Q: How does a nanobody grip a site where greasy leucine and phenylalanine side chains lie among charged groups that need polar partners? The target is the Enterococcus PTS glucose transporter subunit IIA.

Target sequence: MIVLDGIFLYLKEGIKVFFYKKNKINLYNPVDGNVKFIDESTDPVFAQKLLGDGFIVEPQKGSIYSPVNGRVTTIFPTKHAIGLTTSNGDELLLHMGINTVEMKGDGFEIFTKENELVTQDTLLAEIDINKIKERGYSSEIIVVITKNEKDFVVLNNIGILPHSKEIGSLSNGM

Starting nanobody: EVQLVESGGGLVQAGGSLRLSCVASGIDVELYFIAWYRQPPGNERDWVATIIGPFTFYADSVKGRFTVSRDNAKNTLYLQMNSLEPEDTATYYCWDHDHKIWGQGTLVTVSS

A model of the two together, with the target as the first chain:
Amino acid sequence: MIVLDGIFLYLKEGIKVFFYKKNKINLYNPVDGNVKFIDESTDPVFAQKLLGDGFIVEPQKGSIYSPVNGRVTTIFPTKHAIGLTTSNGDELLLHMGINTVEMKGDGFEIFTKENELVTQDTLLAEIDINKIKERGYSSEIIVVITKNEKDFVVLNNIGILPHSKEIGSLSNGM
Amino acid sequence: EVQLVESGGGLVQAGGSLRLSCVASGIDVELYFIAWYRQPPGNERDWVATIIGPFTFYADSVKGRFTVSRDNAKNTLYLQMNSLEPEDTATYYCWDHDHKIWGQGTLVTVSS
């Protein structure tokens, strides 16, 4: 089975131009909390988009859901981060807290596994927000598009929102 | 105590290659957010590349020419630099983002 990431193979051959509608990739709020723009992150590396465009959520609850319909690709051994892909092959990093690798998995419980298909309603993890804060770390949830290409995030809804609510989409910029 | 020690710098002709090493102690490079930066003469430090878990990221100026990798058994991060240009002349630093620790740097000079 050939998986075509693009209709542009036909465009390079130059015979006839056919436009295919790309799948719209919706972004969903992963956690009950305050959805903000990525440049509001307290970590300059994320805020300056060195790892890609994205968004953050200041969580009010600890149940973390998938921000996309897609597939789990990576679960970090320390449980503080999860890698995901979309149907268009976009790659995302879900990073739970800042410097939370130092917790060595304490305060994190994973409910998914590598290669699992997920939707906006799929519970990925439970985090202990109080323990994260007591240990001196930010509980900020960070979602970034790790494919360092032309993709960027469009947010249509920000502020305090329930988990699994559609908050925006991925856009392929020129 | 976290320490990062860079090595592998030197003088190279334009178009050449070098591989830099960053040996870490006090942390596990597989788990921690480690990056390469460089400081050209008379300029500020610029981000070059980052590796986090299986993910790698590159500044636009080095994409396709530089590759970051690691050897977990040696607790070492590598920067393979190919097709070097005079503009790549800089002191190259390893950075541990989680602990805010710099290495001492290794000088790369690319002659035309």

A: It has to match both shape and chemistry. All structures and binding effects here are computed, not measured. Numbering is sequential along each chain, with no antibody scheme. Substituted residues are the nanobody's, and those they touch are the target's.

Q: Ile52 in CDR2 touches target Phe76. In CDR3, His97 contacts Asp43 and Val45, and His99 hydrogen-bonds to Glu102. True or false: Ile52→Phe, His97→Lys and His99→Asn together change binding very little.

A: False; predicted binding improves, and this becomes the working design. Phe52 adds Ala81, Leu93 and His95. Lys97 keeps Val45, forms a salt bridge with Asp43 and hydrogen-bonds to target Asn99, while the nanobody's Asn99 holds Glu102. Fuller packing and charge pairing may both contribute.

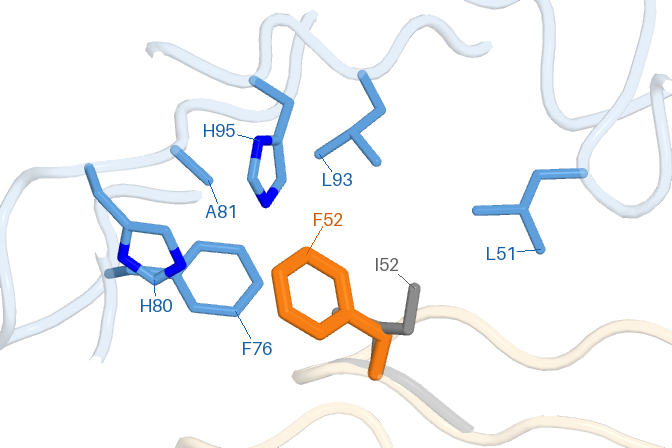
Ile52→Phe, old side chain gray and new orange, with target residues including Phe76, Leu93 and His95 in blue. Each close-up shows one of several predicted models, with close polar atoms joined by dashes; some don't hold up in repeat predictions, and the text doesn't count them.

Q: Does Ile34→Leu with Lys97→Asn gain or lose affinity? Ile34 in CDR1 has no steady target contact, while Lys97 pairs with Asp43.

A: It loses predicted affinity and is set aside. Asn97 only hydrogen-bonds to Asp43, and both it and nanobody Trp95 lose Val45. The cost could lie there or in a shift around Leu34.

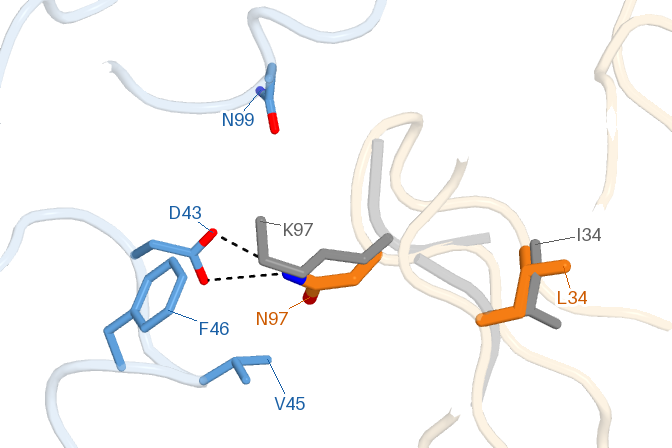
Lys97→Asn and Ile34→Leu, with target Asp43, Val45 and Phe46.

Q: What is expected of Leu31→Met, Tyr32→Trp and Gly53→Gln? In CDR1, Leu31 rests on Pro77, and Tyr32 touches Val101 and hydrogen-bonds to Glu102 and Lys104. Gly53 in CDR2 grazes Phe76.

A: Probably much weaker binding. The mutant cannot be placed reliably on the target, so contacts offer no explanation.

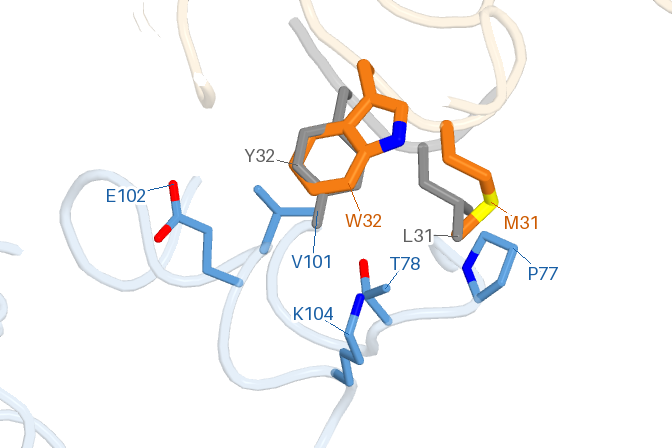
Tyr32→Trp and Leu31→Met, with target Pro77, Glu102 and Lys104.

Q: Leu31 meets Pro77, and Phe33, also in CDR1, meets Val45 and Leu51. Is it true that Leu31→Lys with Phe33→Tyr makes little difference?

A: No; predicted binding deteriorates sharply. No dependable bound arrangement emerges, so it is only a guess that polar groups suit these nonpolar partners poorly.

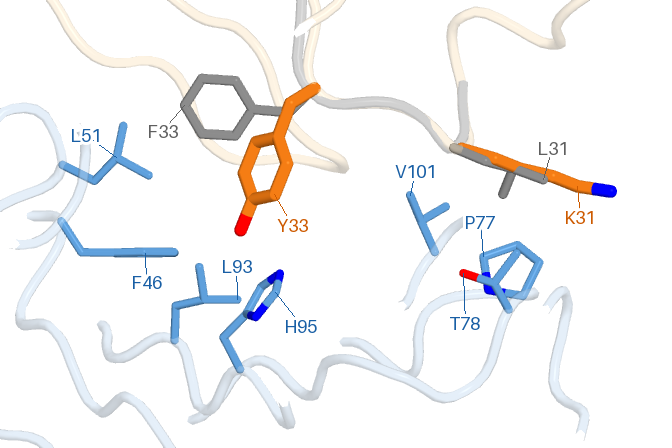
Leu31→Lys and Phe33→Tyr, with target Phe46, Leu51 and Pro77.

Q: Phe33 lies against Val45 and Leu51, and Lys97 against Asp43, Val45 and target Asn99. Does Phe33→Met with Lys97→Asn raise or lower affinity?

A: It raises predicted affinity, giving a new working design. Met33 touches Leu51, while Asn97 hydrogen-bonds to Asp43 and keeps Val45. Since Lys97→Asn also appears in a losing mutant, flexible methionine may supply the better fit, though neither substitution is tested alone.

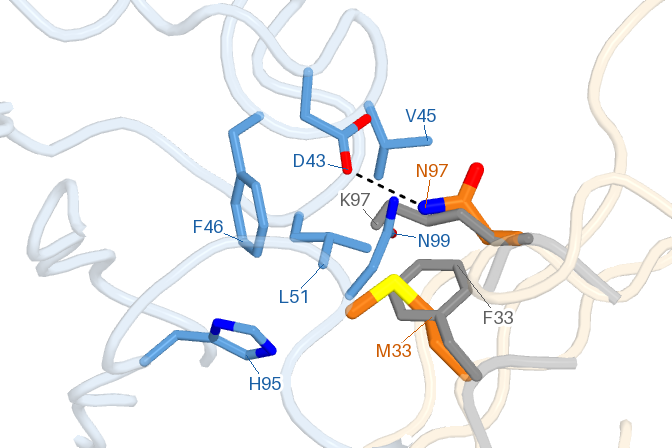
Lys97→Asn and Phe33→Met, with target Asp43, Val45 and Leu51.

Q: What should follow from Tyr32→Val and Phe52→Met? Tyr32 holds Val101, Glu102 and Lys104, and Phe52 now sits among Phe76, His80, Ala81, Leu93 and His95.

A: A large predicted loss of binding. Val32 only brushes Glu102, and Met52 gives up His80 and Ala81. Valine lacks tyrosine's reach and hydroxyl, so lost hydrogen bonds probably compound the thinner packing.

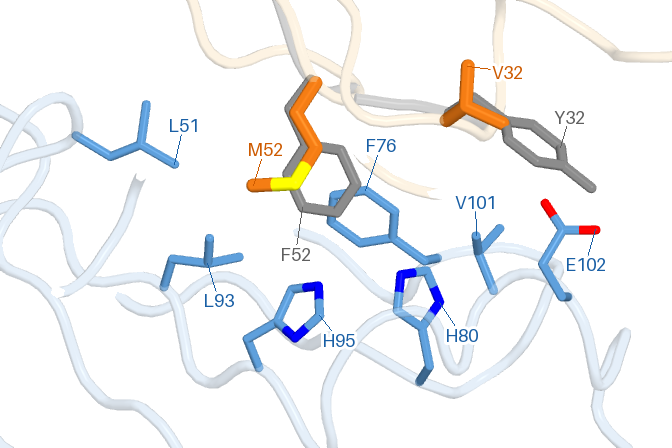
Phe52→Met and Tyr32→Val, with target Phe76, His95 and Glu102.

Q: Tyr32 bonds to Glu102 and Lys104; in CDR2, Thr50 touches Leu51, and Phe57 touches Leu51 and Thr146. True or false: Tyr32→Leu, Thr50→Arg and Phe57→Leu leave binding about the same.

A: False; modelled binding is far worse, and no trustworthy pose shows why. Leucine's side chain cannot hydrogen-bond, and arginine might crowd target Leu51.

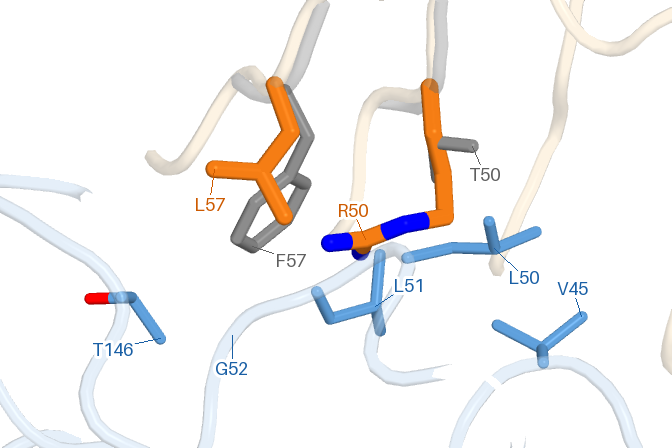
Phe57→Leu and Thr50→Arg laid onto the earlier design's pose, with target Leu50, Leu51 and Thr146.

Q: Phe52 and its CDR2 neighbor Phe55 share target Phe76 and Leu93, and Phe55 also reaches Thr146. Is affinity gained or lost with Phe52→Trp and Phe55→Trp?

A: Lost heavily, in the prediction. Trp52 trades His80 for Leu51, and Trp55 trades Thr146 for Thr74 and Gly83. Such extensive contact hardly explains the drop, though the larger rings may fit awkwardly.

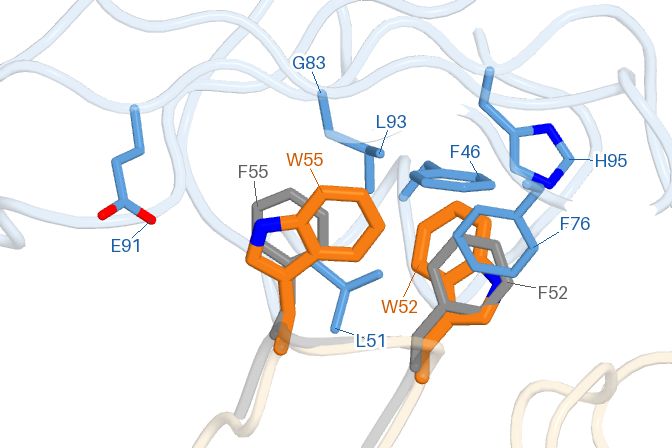
Phe52→Trp and Phe55→Trp, with target Leu51, Phe76 and Leu93.

Q: What is the outlook for Leu31→Trp, Asn97→Tyr and Asp98→Glu? Leu31 touches Pro77, Asn97 holds Asp43 and Val45, and Asp98 in CDR3 meets Val101.

A: Binding is expected to diminish. Trp31 adds Thr74 and Phe76, Tyr97 keeps Val45 and Glu98 keeps Val101. However, the hydrogen bond to Asp43 goes, as does nanobody Asn99's to Glu102, which may outweigh the added packing.

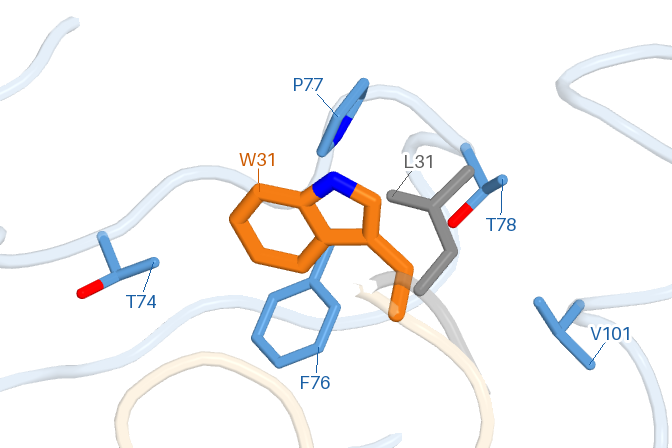
Leu31→Trp, with target Thr74, Phe76 and Pro77.

Q: Phe57 lies on Leu51 and Thr146. True or false: Phe57→Trp alone hardly affects binding.

A: False; computed binding improves, and Trp57 joins the working design. It keeps both partners, reaches Leu93 and hydrogen-bonds to the backbone of Leu51. The likely reason is that indole offers a broader surface and an NH donor that phenylalanine lacks.

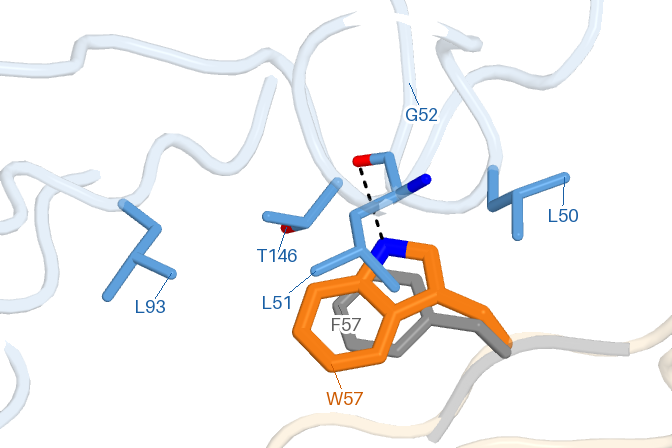
Phe57→Trp, with target Leu51, Leu93 and Thr146.

Q: Gly53 just skims Phe76. Does the Gly53→Arg mutant gain or lose affinity?

A: It loses a great deal of predicted affinity. Arg53 contacts Phe76 and Pro77, but nanobody Pro54 comes off Phe76. Glycine's small size or backbone freedom may be what lets this loop settle.

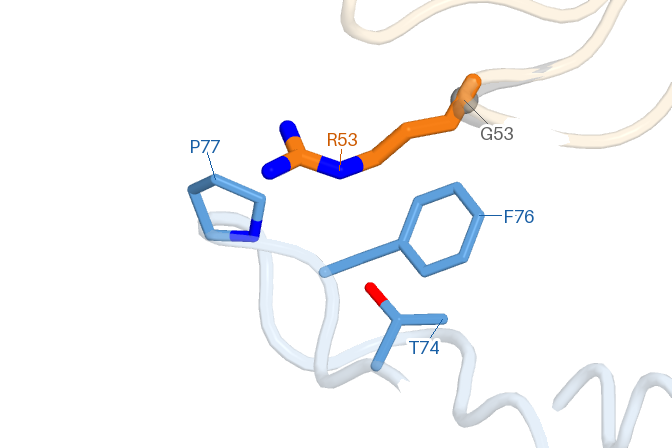
Gly53→Arg, with target Thr74, Phe76 and Pro77.

Q: Met33 now touches Phe46 and Leu51, and Asp98 touches Val101. What is expected from Met33→Trp with Asp98→Ser?

A: Probably greatly diminished binding. Trp33 adds His95, while Ser98 scarcely reaches target Asn99 and Val101. Elsewhere on the nanobody, Tyr32 loses its bond to Lys104, Asn99 its bond to Glu102, and Trp57 its contact with Leu93. The bulky ring may push its neighbors out of position.

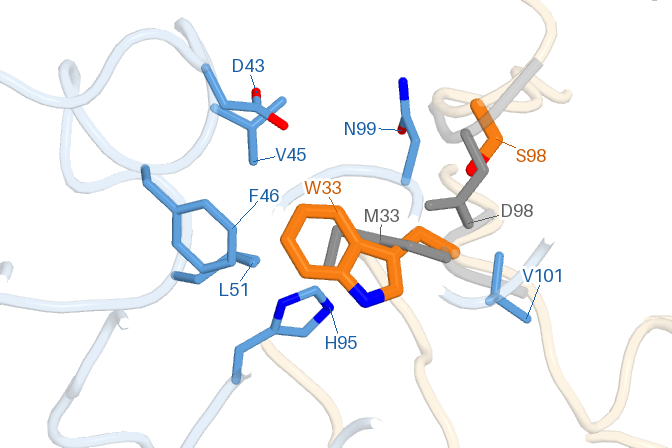
Met33→Trp and Asp98→Ser, with target Phe46, His95 and Val101.

Q: Tyr32 bonds to Glu102 and Lys104, and Phe52 spans the patch from Phe76 to His95. Is it true that Tyr32→His with Phe52→Asn changes little?

A: No; predicted binding deteriorates. His32 keeps Val101 and Glu102 but misses Lys104, and Asn52 retains only Phe76. A small amide probably covers this patch poorly, and a new salt bridge from nanobody Lys100 to Asp43 does not compensate.

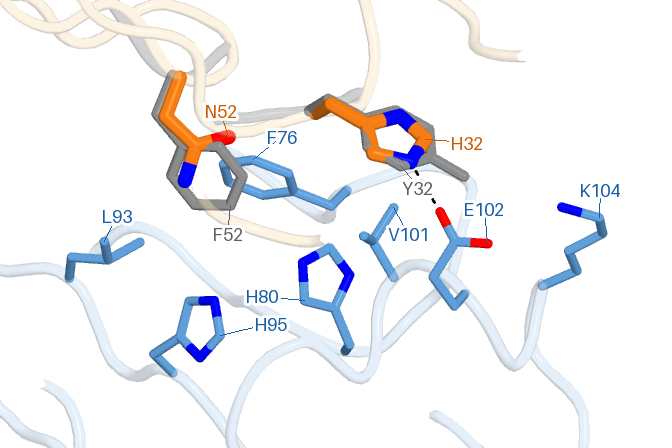
Phe52→Asn and Tyr32→His, with target Phe76, Glu102 and Lys104.

Q: Do Phe52→Leu, Trp57→Phe and Asn97→Gln raise or lower affinity? Phe52 covers that same patch, Trp57 holds Leu51, Leu93 and Thr146, and Asn97 bonds to Asp43.

A: They lower modelled affinity. Leu52 touches only Phe76, Phe57 loses Leu93 and the backbone bond, and Gln97 keeps Val45 without Asp43. Each sheds an interaction, so all may contribute.

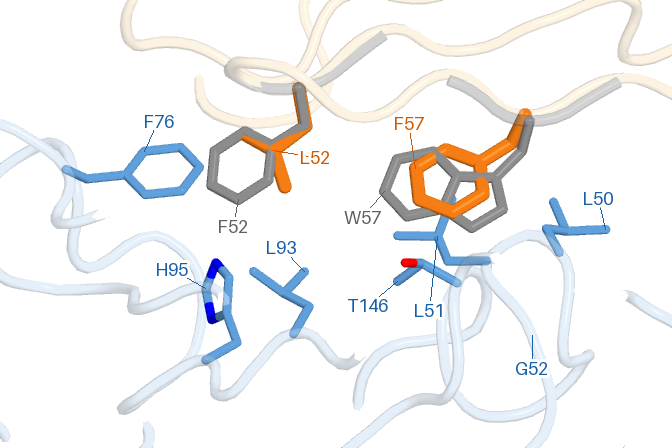
Phe52→Leu and Trp57→Phe, with target Leu51, Phe76 and Leu93.

Q: What is the likely result of Phe52→Ile, Phe55→Tyr and Trp57→Glu? All three existing rings touch Leu93, with Phe52 and Phe55 on Phe76 and Trp57 on Leu51.

A: Weaker predicted binding. Ile52 loses His80, Ala81 and His95, Tyr55 and nanobody Pro54 leave Phe76, and Glu57 lies against Leu50 and Leu51 without the backbone bond. Nanobody Thr50 gains a bond to Leu50's backbone and Lys100 pairs with Asp43, but the lost aromatic packing seems to matter more.

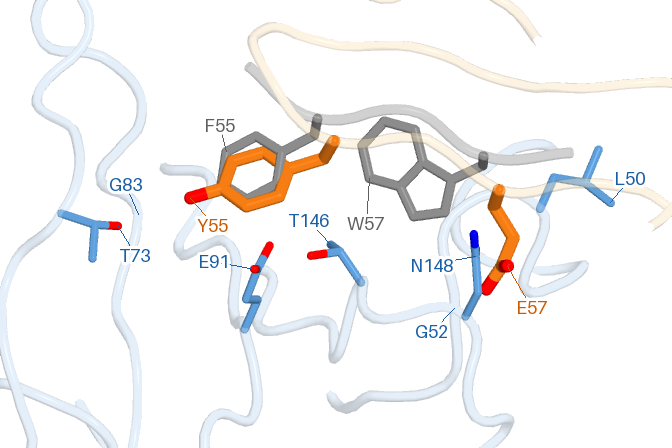
Phe55→Tyr and Trp57→Glu, with target Leu50, Gly83 and Thr146.

Q: Which design is best overall?

A: The working design carrying Phe33→Met, Ile52→Phe, Phe57→Trp, His97→Asn and His99→Asn. Its predicted binding is far better than the starting nanobody's, and its interface is confidently modelled.

Final sequence: EVQLVESGGGLVQAGGSLRLSCVASGIDVELYMIAWYRQPPGNERDWVATIFGPFTWYADSVKGRFTVSRDNAKNTLYLQMNSLEPEDTATYYCWDNDNKIWGQGTLVTVSS

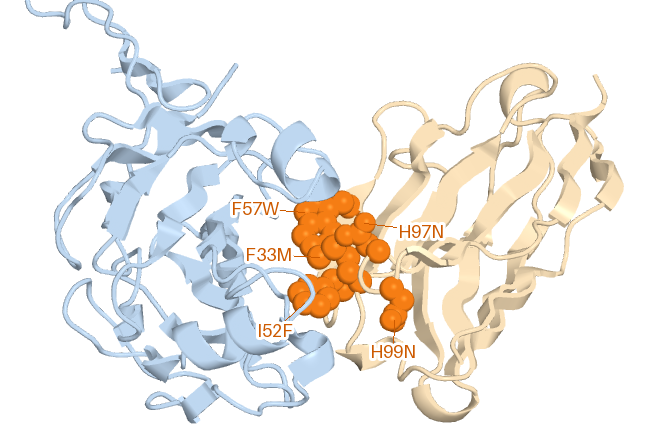
The whole final complex, target pale blue and nanobody pale orange, with side chains that differ from the start as orange spheres.

Q: What does this target want from a binder?

A: The predictions favor an aromatic CDR2 over target Leu51, Phe76 and Leu93: phenylalanine at 52 and 55, and tryptophan at 57, the only gain traced to a single substitution. Nearby, they favor flexible methionine at 33 and glycine at 53. Around that core they favor hydrogen-bonding side chains, with nanobody Tyr32 reaching target Glu102 and Lys104, Asn97 reaching Asp43, and Asn99 reaching Glu102.

They disfavor arginine at 53. On the less direct evidence of combined substitutions, they also disfavor replacing Tyr32, removing the ring at 52, and putting tryptophan at 33 or at both 52 and 55. Extra bulk appears to help only where the surrounding packing and hydrogen bonds survive it.